Interviewer: What does the starting design look like, and how does it sit on its target, a DUF4252 domain-containing protein from Bacteroidota?

The target sequence is: MKKIFITCLLLAGTVLVSYAQKDYDDLVFQFSSQPAAEHIRVGSFAMRLAEAFADQDDARFIRDIRSVSILSLERCDSNVKEAFRQQARRLSEKGLELMAEVSDEGDQLRILAEVRQDKIHRFIIINVGEEPCLIQINGSIDLSCLEELVSQNTKDI

The starting binder is: MSKKEKAKAAVKIMQKRIDKNADDVSPLQINVFLGMKGYLGGPGSFTKKDAKHIKKAQKALLKELKQ

The predicted pose of the binder on its target:
């Protein structure tokens, strides 16, 4: 008879709680070190520099963005891709709301956002399909600024 | 108009630009505006066409940032 069943349940419970506390930053950190992974982050200083050299329309848009990062696993081995898919599909981060999820032709896209006080502070755009990719956009995007950007230049962008 | 209604109008304008020629819109803008569409219009507002635009924009953004 297995008298250690309660101990095994406690250990299994501990492991499950640990996985449930993982966030998208942990996911990126774990996979950015994988062979052939491509991880690029444009921090606040580089964003302000890009704003300074951008044309008027791009500069206006970039002003509300603090940082952008992209993780691409498209060149990784299939076992790395599958590990990413499994972890990303199970991931639930407090404060991020699922905005959209679409599956089509080997793509499985999710869009998540953190919205506070009519501002978007974080976008997560993640593909958990055949070519895994994660884009994170951090900032303070005022919803009213989107209208200004579009109305100032009807020719471009 | 409220901020949310103004944002919906801006997303509709940008949607038309993206659908007409996605190459005329920056990859970062495509990700933000189509992501905003999901927020403002709810889950059913995001289409398979939007997903294709975002996939193409993700690849273009990676290429730009690697330089």
């Amino acid at each position: 008879m297995k008298k250690i069943f309660i101990t095994c349940l406690l250990l299994a419970g501990t492991v499950l709680v640990s996985y449930a506390q993982k966030d998208y930053d942990d996911l990126v950190f774990q996979f950015s070190s994988q062979p052939a992974a491509e991880h690029i982050r444009v921090g606040s200083f580089a964003m302000r520099l890009a704003e300074a050299f951008a044309d008027q329309d791009d500069a206006r848009f970039i002003r509300d963005i603090r940082s952008v990062s992209i993780l691409s696993l498209e060149r990784c081995d299939s076992n790395v891709k599958e590990a990413f898919r499994q972890q990303a599909r199970r991931l639930s981060e407090k404060g991020l709301e699922l905005m959209a999820e679409v599956s089509d032709e080997g793509d499985q896209l999710r869009i998540l956002a953190e919205v506070r006080q009519d501002k978007i502070h974080r976008f997560i755009i993640i593909n958990v399909g055949e070519e895994p990719c994660l884009i994170q956009i951090n900032g303070s995007i005022d919803l009213s600024c989107l209208e200004e950007l579009v109305s100032q230049n009807t020719k471009d962008i | 108009m409220s901020k949310k209604e103004k944002a919906k109008a801006a997303v509709k304008i940008m949607q038309k630009r993206i659908d007409k020629n996605a190459d005329d819109v920056s990859p970062l803008q495509i990700n933000v505006f189509l992501g905003m569409k999901g927020y403002l219009g709810g889950p059913g507002s995001f289409t398979k066409k939007d997903a294709k635009h975002i996939k193409k924009a993700q690849k273009a953004l990676l290429k730009e940032l690697k330089q």

Designer: It is a 67-residue minibinder with three helices. All structures and outcomes here are model predictions, and none is an experimental measurement. The first helix lies against a helical stretch of the target around Leu146 and Val150. The second meets hydrophobic target residues, including Phe61, Met99, Phe123 and Ile125. The following loop and the third helix run across the target's strands, where binder lysines pair with the target's Glu38, Asp107 and Glu131. Each variant is compared with the baseline, the best design up to that point.

Interviewer: What does K6Y do in the first helix?

Designer: It ranks worse, so the binder keeps Lys6. The lysine rests against target Glu147, while tyrosine also reaches Val150. Although some new contacts form along the helix, binder Ala10 loses both of those target residues, and binder Arg17 loses its hydrogen bond to the Val150 backbone. The ring may shift how this helix settles.

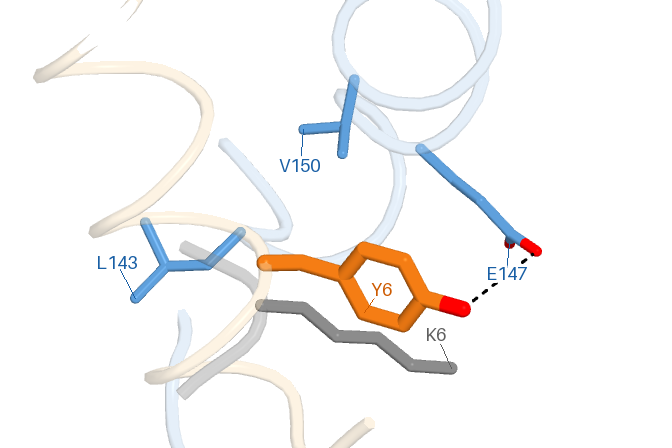
K6Y, with the old side chain in gray, the new one in orange, and target Leu143, Glu147 and Val150 in blue. The close-ups each come from a single predicted structure, whose polar contacts are dashed; the text goes by what most predictions agree on, which may be fewer bonds.

Interviewer: And L62F, in the third helix?

Designer: The ranking is about the same, and leucine stays. It touches target Glu38 and Ile70, and phenylalanine adds Ile40 and Ser72. Elsewhere, contacts are both gained and lost, so the ring seems to fit without offering a net advantage.

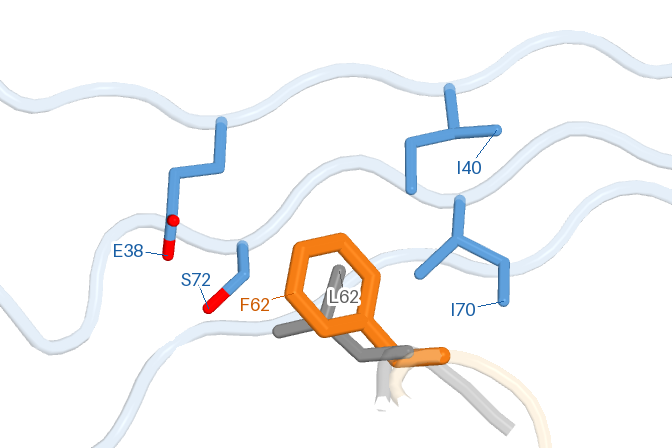
L62F beside target Glu38, Ile40, Ile70 and Ser72.

Interviewer: How does Y39S fare in the second helix?

Designer: It is expected to be a far weaker binder and is dropped. Binder Tyr39 lies against target Met99 and Val115, and serine is probably too small and polar to cover that hydrophobic patch. The variant cannot be placed reliably on the target, so this inference rests on the tyrosine's contacts alone.

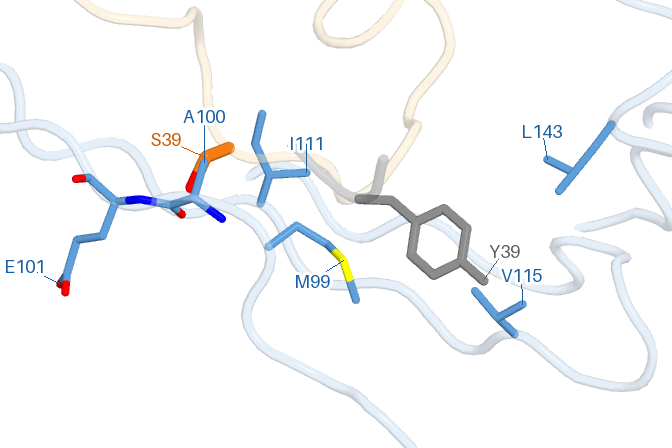
Y39S overlaid on the baseline's pose, with target residues including Met99, Ile111 and Val115.

Interviewer: What about L65Y, near the binder's C-terminus?

Designer: Predicted binding hardly changes, so the baseline stands. Both side chains contact target Ile40 and Val42. Leucine apparently covers this pair of strand residues well enough, and the larger tyrosine finds no additional partner.

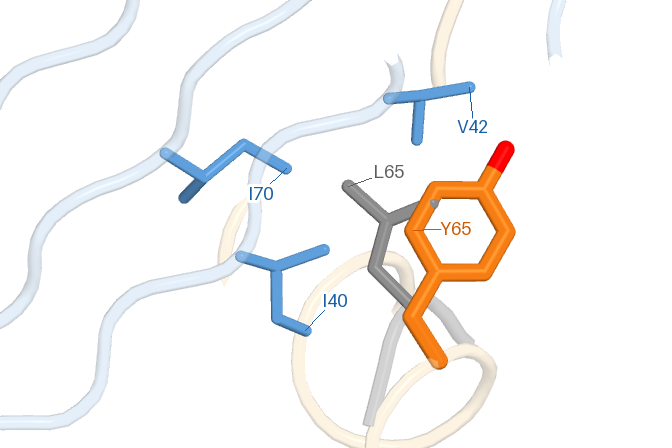
L65Y with target Ile40, Val42 and Ile70.

Interviewer: What happens with M14W in the first helix?

Designer: It ranks about level and is not kept. Binder Met14 only grazes target Val150, whereas tryptophan lies against Leu149 and Val150 and hydrogen-bonds to the Leu146 backbone. However, binder Ala10 loses contacts and Arg17 loses its hydrogen bond, which may offset the gains.

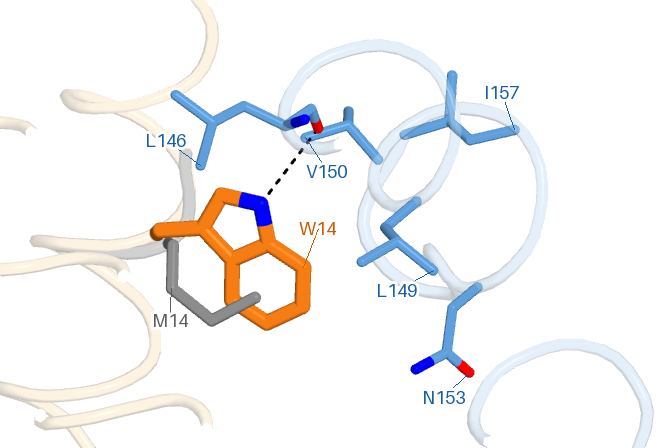
M14W among target residues including Leu146, Leu149 and Val150.

Interviewer: What is the effect of F46L, in the loop before the third helix?

Designer: The modelled interaction gets stronger, and this variant becomes the baseline. Leucine touches the same target residues as phenylalanine: Ala100, Val102 and Ile111. The contacts therefore do not explain the gain, though a smaller, branched side chain may sit more comfortably on this aliphatic surface.

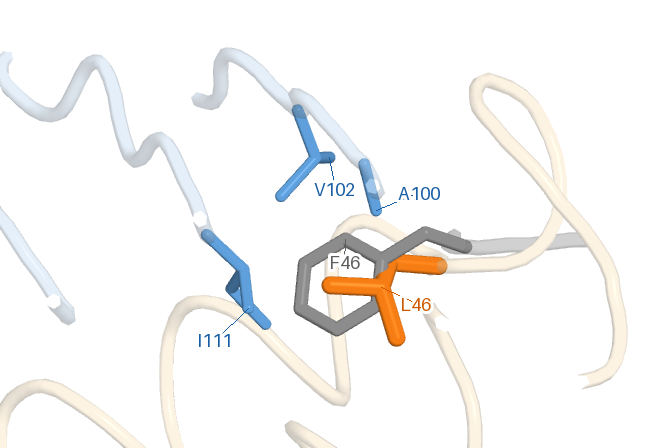
F46L next to target Ala100, Val102 and Ile111.

Interviewer: And G38A, in the second helix?

Designer: It is predicted to boost binding and joins F46L in the baseline. Binder Gly38 has only marginal contact with target Met99 and Ala100, while the alanine methyl reaches target Ile111. Alanine also favors a helix more than glycine does, so both packing and a steadier backbone could contribute.

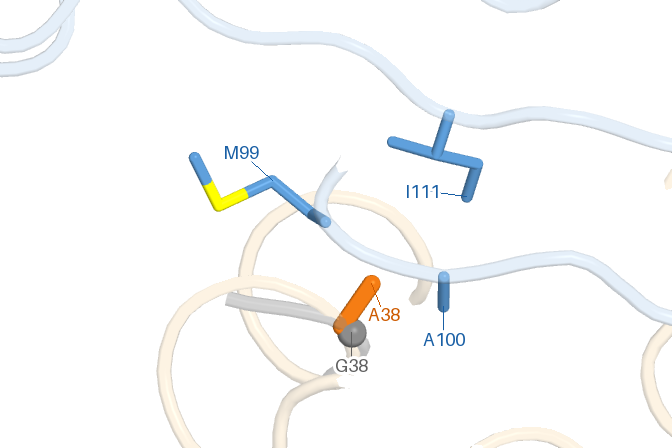
G38A with target Met99, Ala100 and Ile111.

Interviewer: How does Q58M compare, in the third helix?

Designer: It ranks much the same, so binder Gln58 remains. Glutamine contacts target Cys133 and Ile135, and methionine extends that to Ile125 and Leu134. A nonpolar side chain suits such neighbors chemically, and the contacts leave it unclear why no benefit follows.

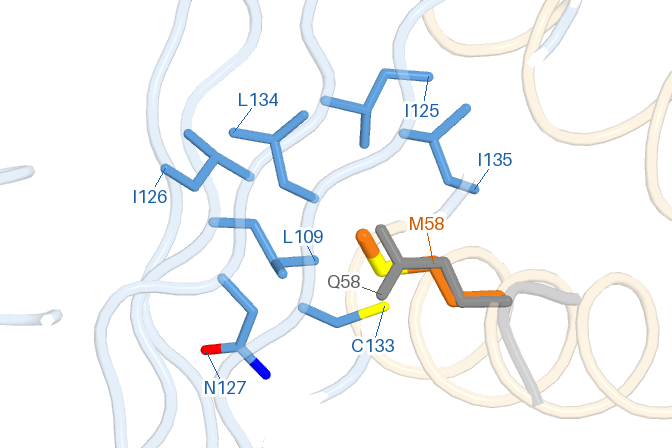
Q58M near target residues including Ile125, Cys133, Leu134 and Ile135.

Interviewer: What does L34F do in the second helix?

Designer: This variant is expected to be a stronger binder, and the substitution is carried forward with F46L and G38A. Either side chain merely brushes target Ile111. The differences appear elsewhere: binder Gln29 hydrogen-bonds to target Asn153, binder Gln58 hydrogen-bonds to the backbone of target Ile125, and binder Leu61 meets target Ile135. That suggests an indirect effect, perhaps through how the binder's helices pack together.

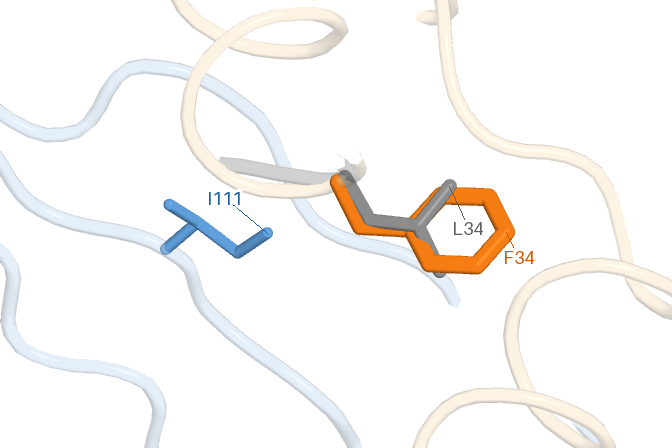
L34F and target Ile111.

Interviewer: What about I13K in the first helix?

Designer: The modelled interaction is essentially unchanged, and isoleucine is retained. Both residues touch target Val150. The hydrocarbon part of lysine can probably stand in for isoleucine here, leaving its charged tip toward solvent.

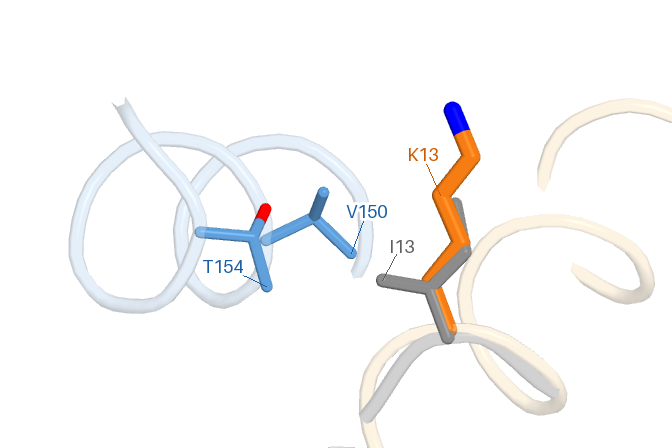
I13K beside target Val150 and Thr154.

Interviewer: How does N31H fare in the second helix?

Designer: It ranks alongside the baseline and is not adopted. Binder Asn31 contacts target Ile125, and histidine reaches Ile135 as well. Meanwhile, the hydrogen bond from binder Gln58 to the Ile125 backbone disappears, possibly cancelling the extra packing.

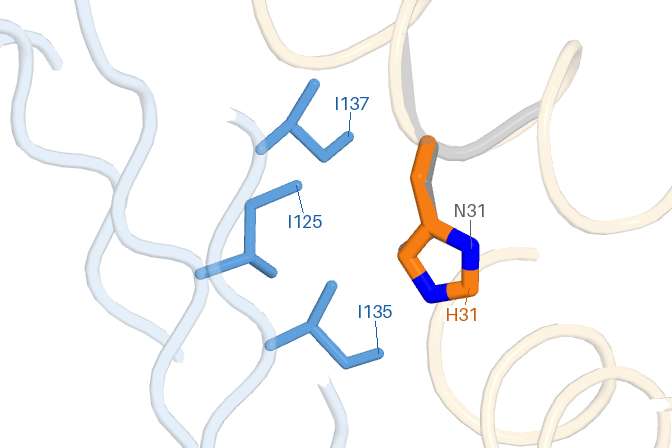
N31H with target Ile125, Ile135 and Ile137.

Interviewer: And N31L, at the same position?

Designer: Predicted binding again stays about the same, so Asn31 remains. Leucine also spans target Ile125 and Ile135, a natural chemical match, but the same Gln58 hydrogen bond is lost, along with binder Leu61's contact with Ile135. Both replacements appear to trade one interaction for another.

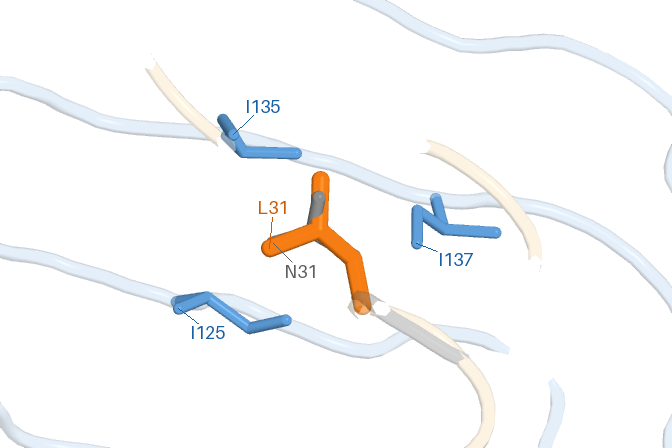
N31L with target Ile125, Ile135 and Ile137.

Interviewer: What happens with R17Y in the first helix?

Designer: The ranking barely moves, and arginine stays. In the current baseline, binder Arg17 rests on target Asn153 and hydrogen-bonds to its backbone. Tyrosine does both and also touches target Thr154 and Ile157. Covering more of the target's C-terminal end seems to add little.

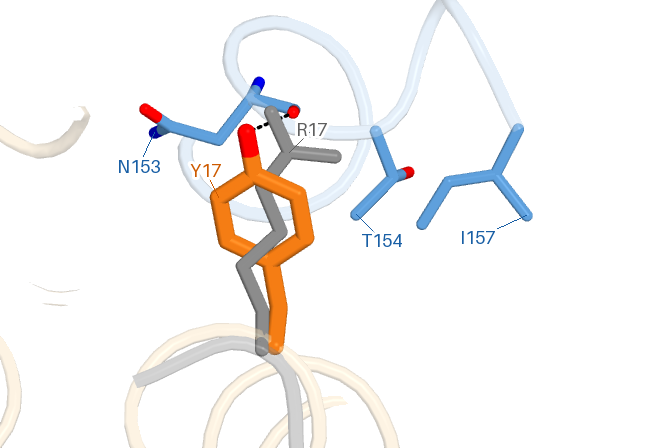
R17Y near target Asn153, Thr154 and Ile157.

Interviewer: What is the effect of A51I in the third helix?

Designer: It is expected to bind about as well as the baseline, which stays in place. Alanine touches only target Val102, while isoleucine also reaches Ser103, Asp104 and Asp107. Those added partners are polar and may offer little to a hydrophobic side chain. The salt bridge to target Asp104 passes from binder Lys52 to Lys48, and binder Gln58 loses its hydrogen bond.

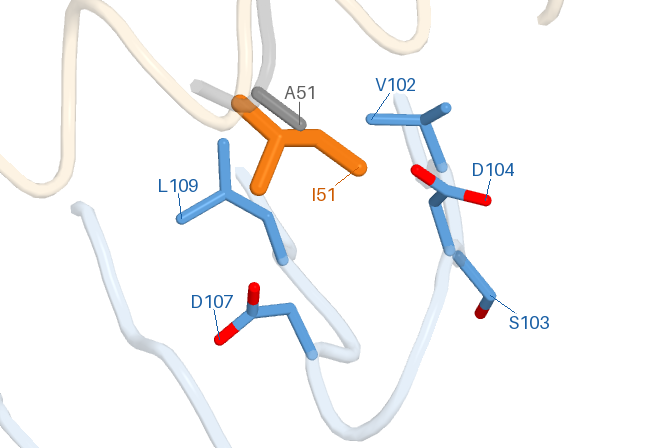
A51I among target Val102, Ser103, Asp104, Asp107 and Leu109.

Interviewer: Back in the first helix, how does R17I compare?

Designer: It ranks about the same and is set aside. Isoleucine keeps the contact with target Asn153, but its side chain cannot make arginine's hydrogen bond. Taken with R17Y, this suggests that neither that bond nor the positive charge is essential.

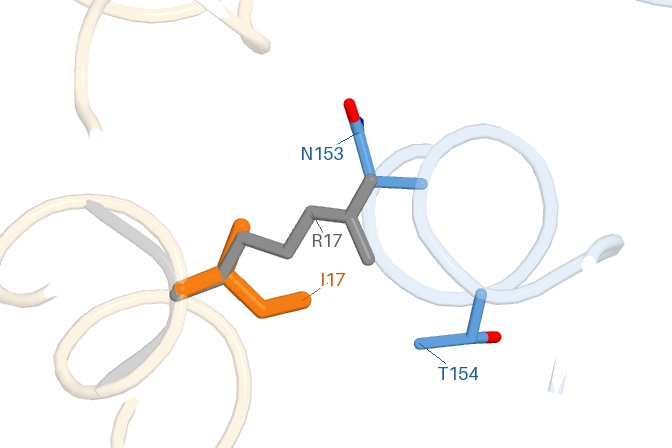
R17I beside target Asn153 and Thr154.

Interviewer: And L61Y, in the third helix?

Designer: The modelled interaction holds steady, so the binder keeps Leu61. Leucine contacts target Ile135, whereas tyrosine meets target Val68 instead, and binder Val25 loses touch with target Asn153. Swapping one hydrophobic partner for another looks like a roughly even exchange.

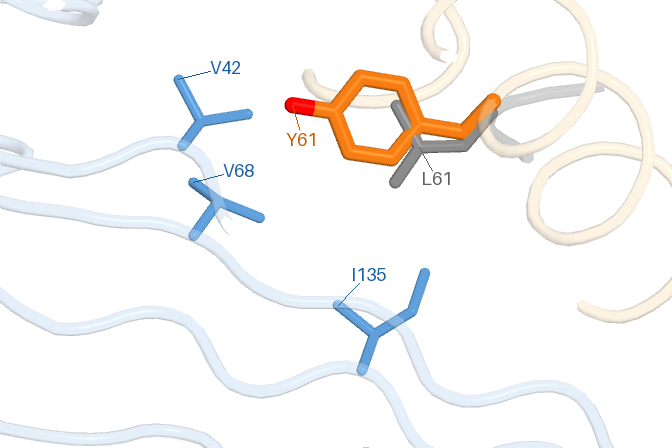
L61Y with target Val42, Val68 and Ile135.

Interviewer: What does K48N do, early in the third helix?

Designer: It makes little difference to predicted binding and is not carried forward. Both residues lie against target Asp104. Binder Lys55 gains a salt bridge to that aspartate while losing the one to target Glu131, so the nearby lysines seem able to rearrange among the acidic partners.

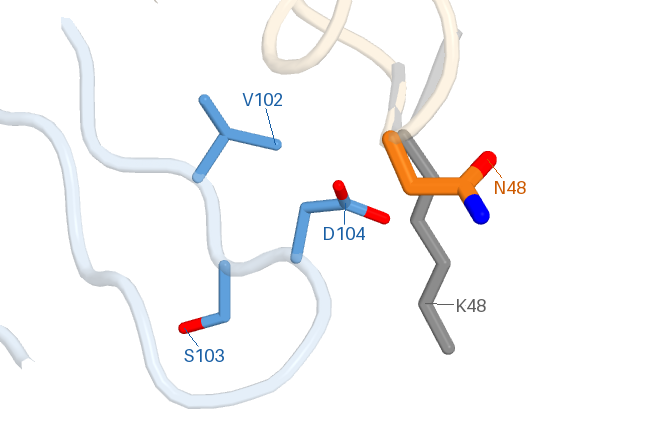
K48N next to target Val102, Ser103 and Asp104.

Interviewer: How does A10L fare in the first helix?

Designer: It ranks roughly level, and alanine stays. Binder Ala10 touches target Leu146, and leucine adds Glu147 and Val150. Binder Lys6 gains a salt bridge to Glu147, but binder Ala7 and Met36 lose target Leu143, and binder Val11 loses Leu146. The extra bulk appears to redistribute packing without improving it.

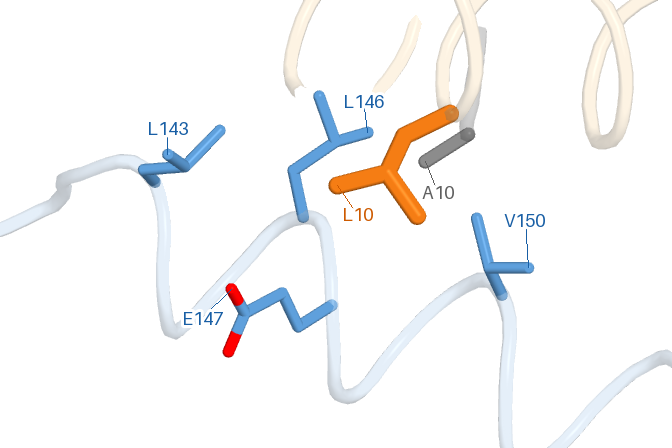
A10L among target Leu143, Leu146, Glu147 and Val150.

Interviewer: Which design comes out best overall?

Designer: The one carrying L34F+G38A+F46L. It ranks far better than the start, and its interface is predicted with confidence.

Its sequence is: MSKKEKAKAAVKIMQKRIDKNADDVSPLQINVFFGMKAYLGGPGSLTKKDAKHIKKAQKALLKELKQ

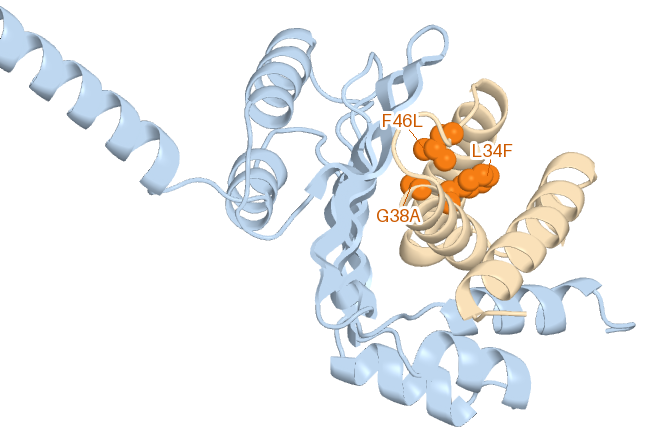
The whole final complex, with the target in pale blue, the binder in pale orange, and the side chains of L34F+G38A+F46L as orange spheres.

Interviewer: What does this target want from a binder?

Designer: The predictions favor a hydrophobic center with side chains sized to fit. In the binder's second helix, Leu28, Val32, Phe33 and Met36 cover the surface around target Phe61, Phe123 and Leu146, although no variant tests them. Binder position 39 appears to need a large side chain such as tyrosine over target Met99 and Val115. Near target Ile111, the favored binder residues are alanine at 38, leucine at 46 and phenylalanine at 34, the last probably acting indirectly.

Along the third helix, binder positions 61, 62 and 65 accept either leucine or the aromatic residue tried, while lysines meet the target's acidic residues. Binder positions 13, 17 and 31 tolerate quite different chemistries.

The predictions argue against a small polar residue such as serine at binder position 39, and against tyrosine at position 6. They also give little reason to add bulk simply to touch more of the target, since larger side chains often gain contacts locally while the binder loses others elsewhere.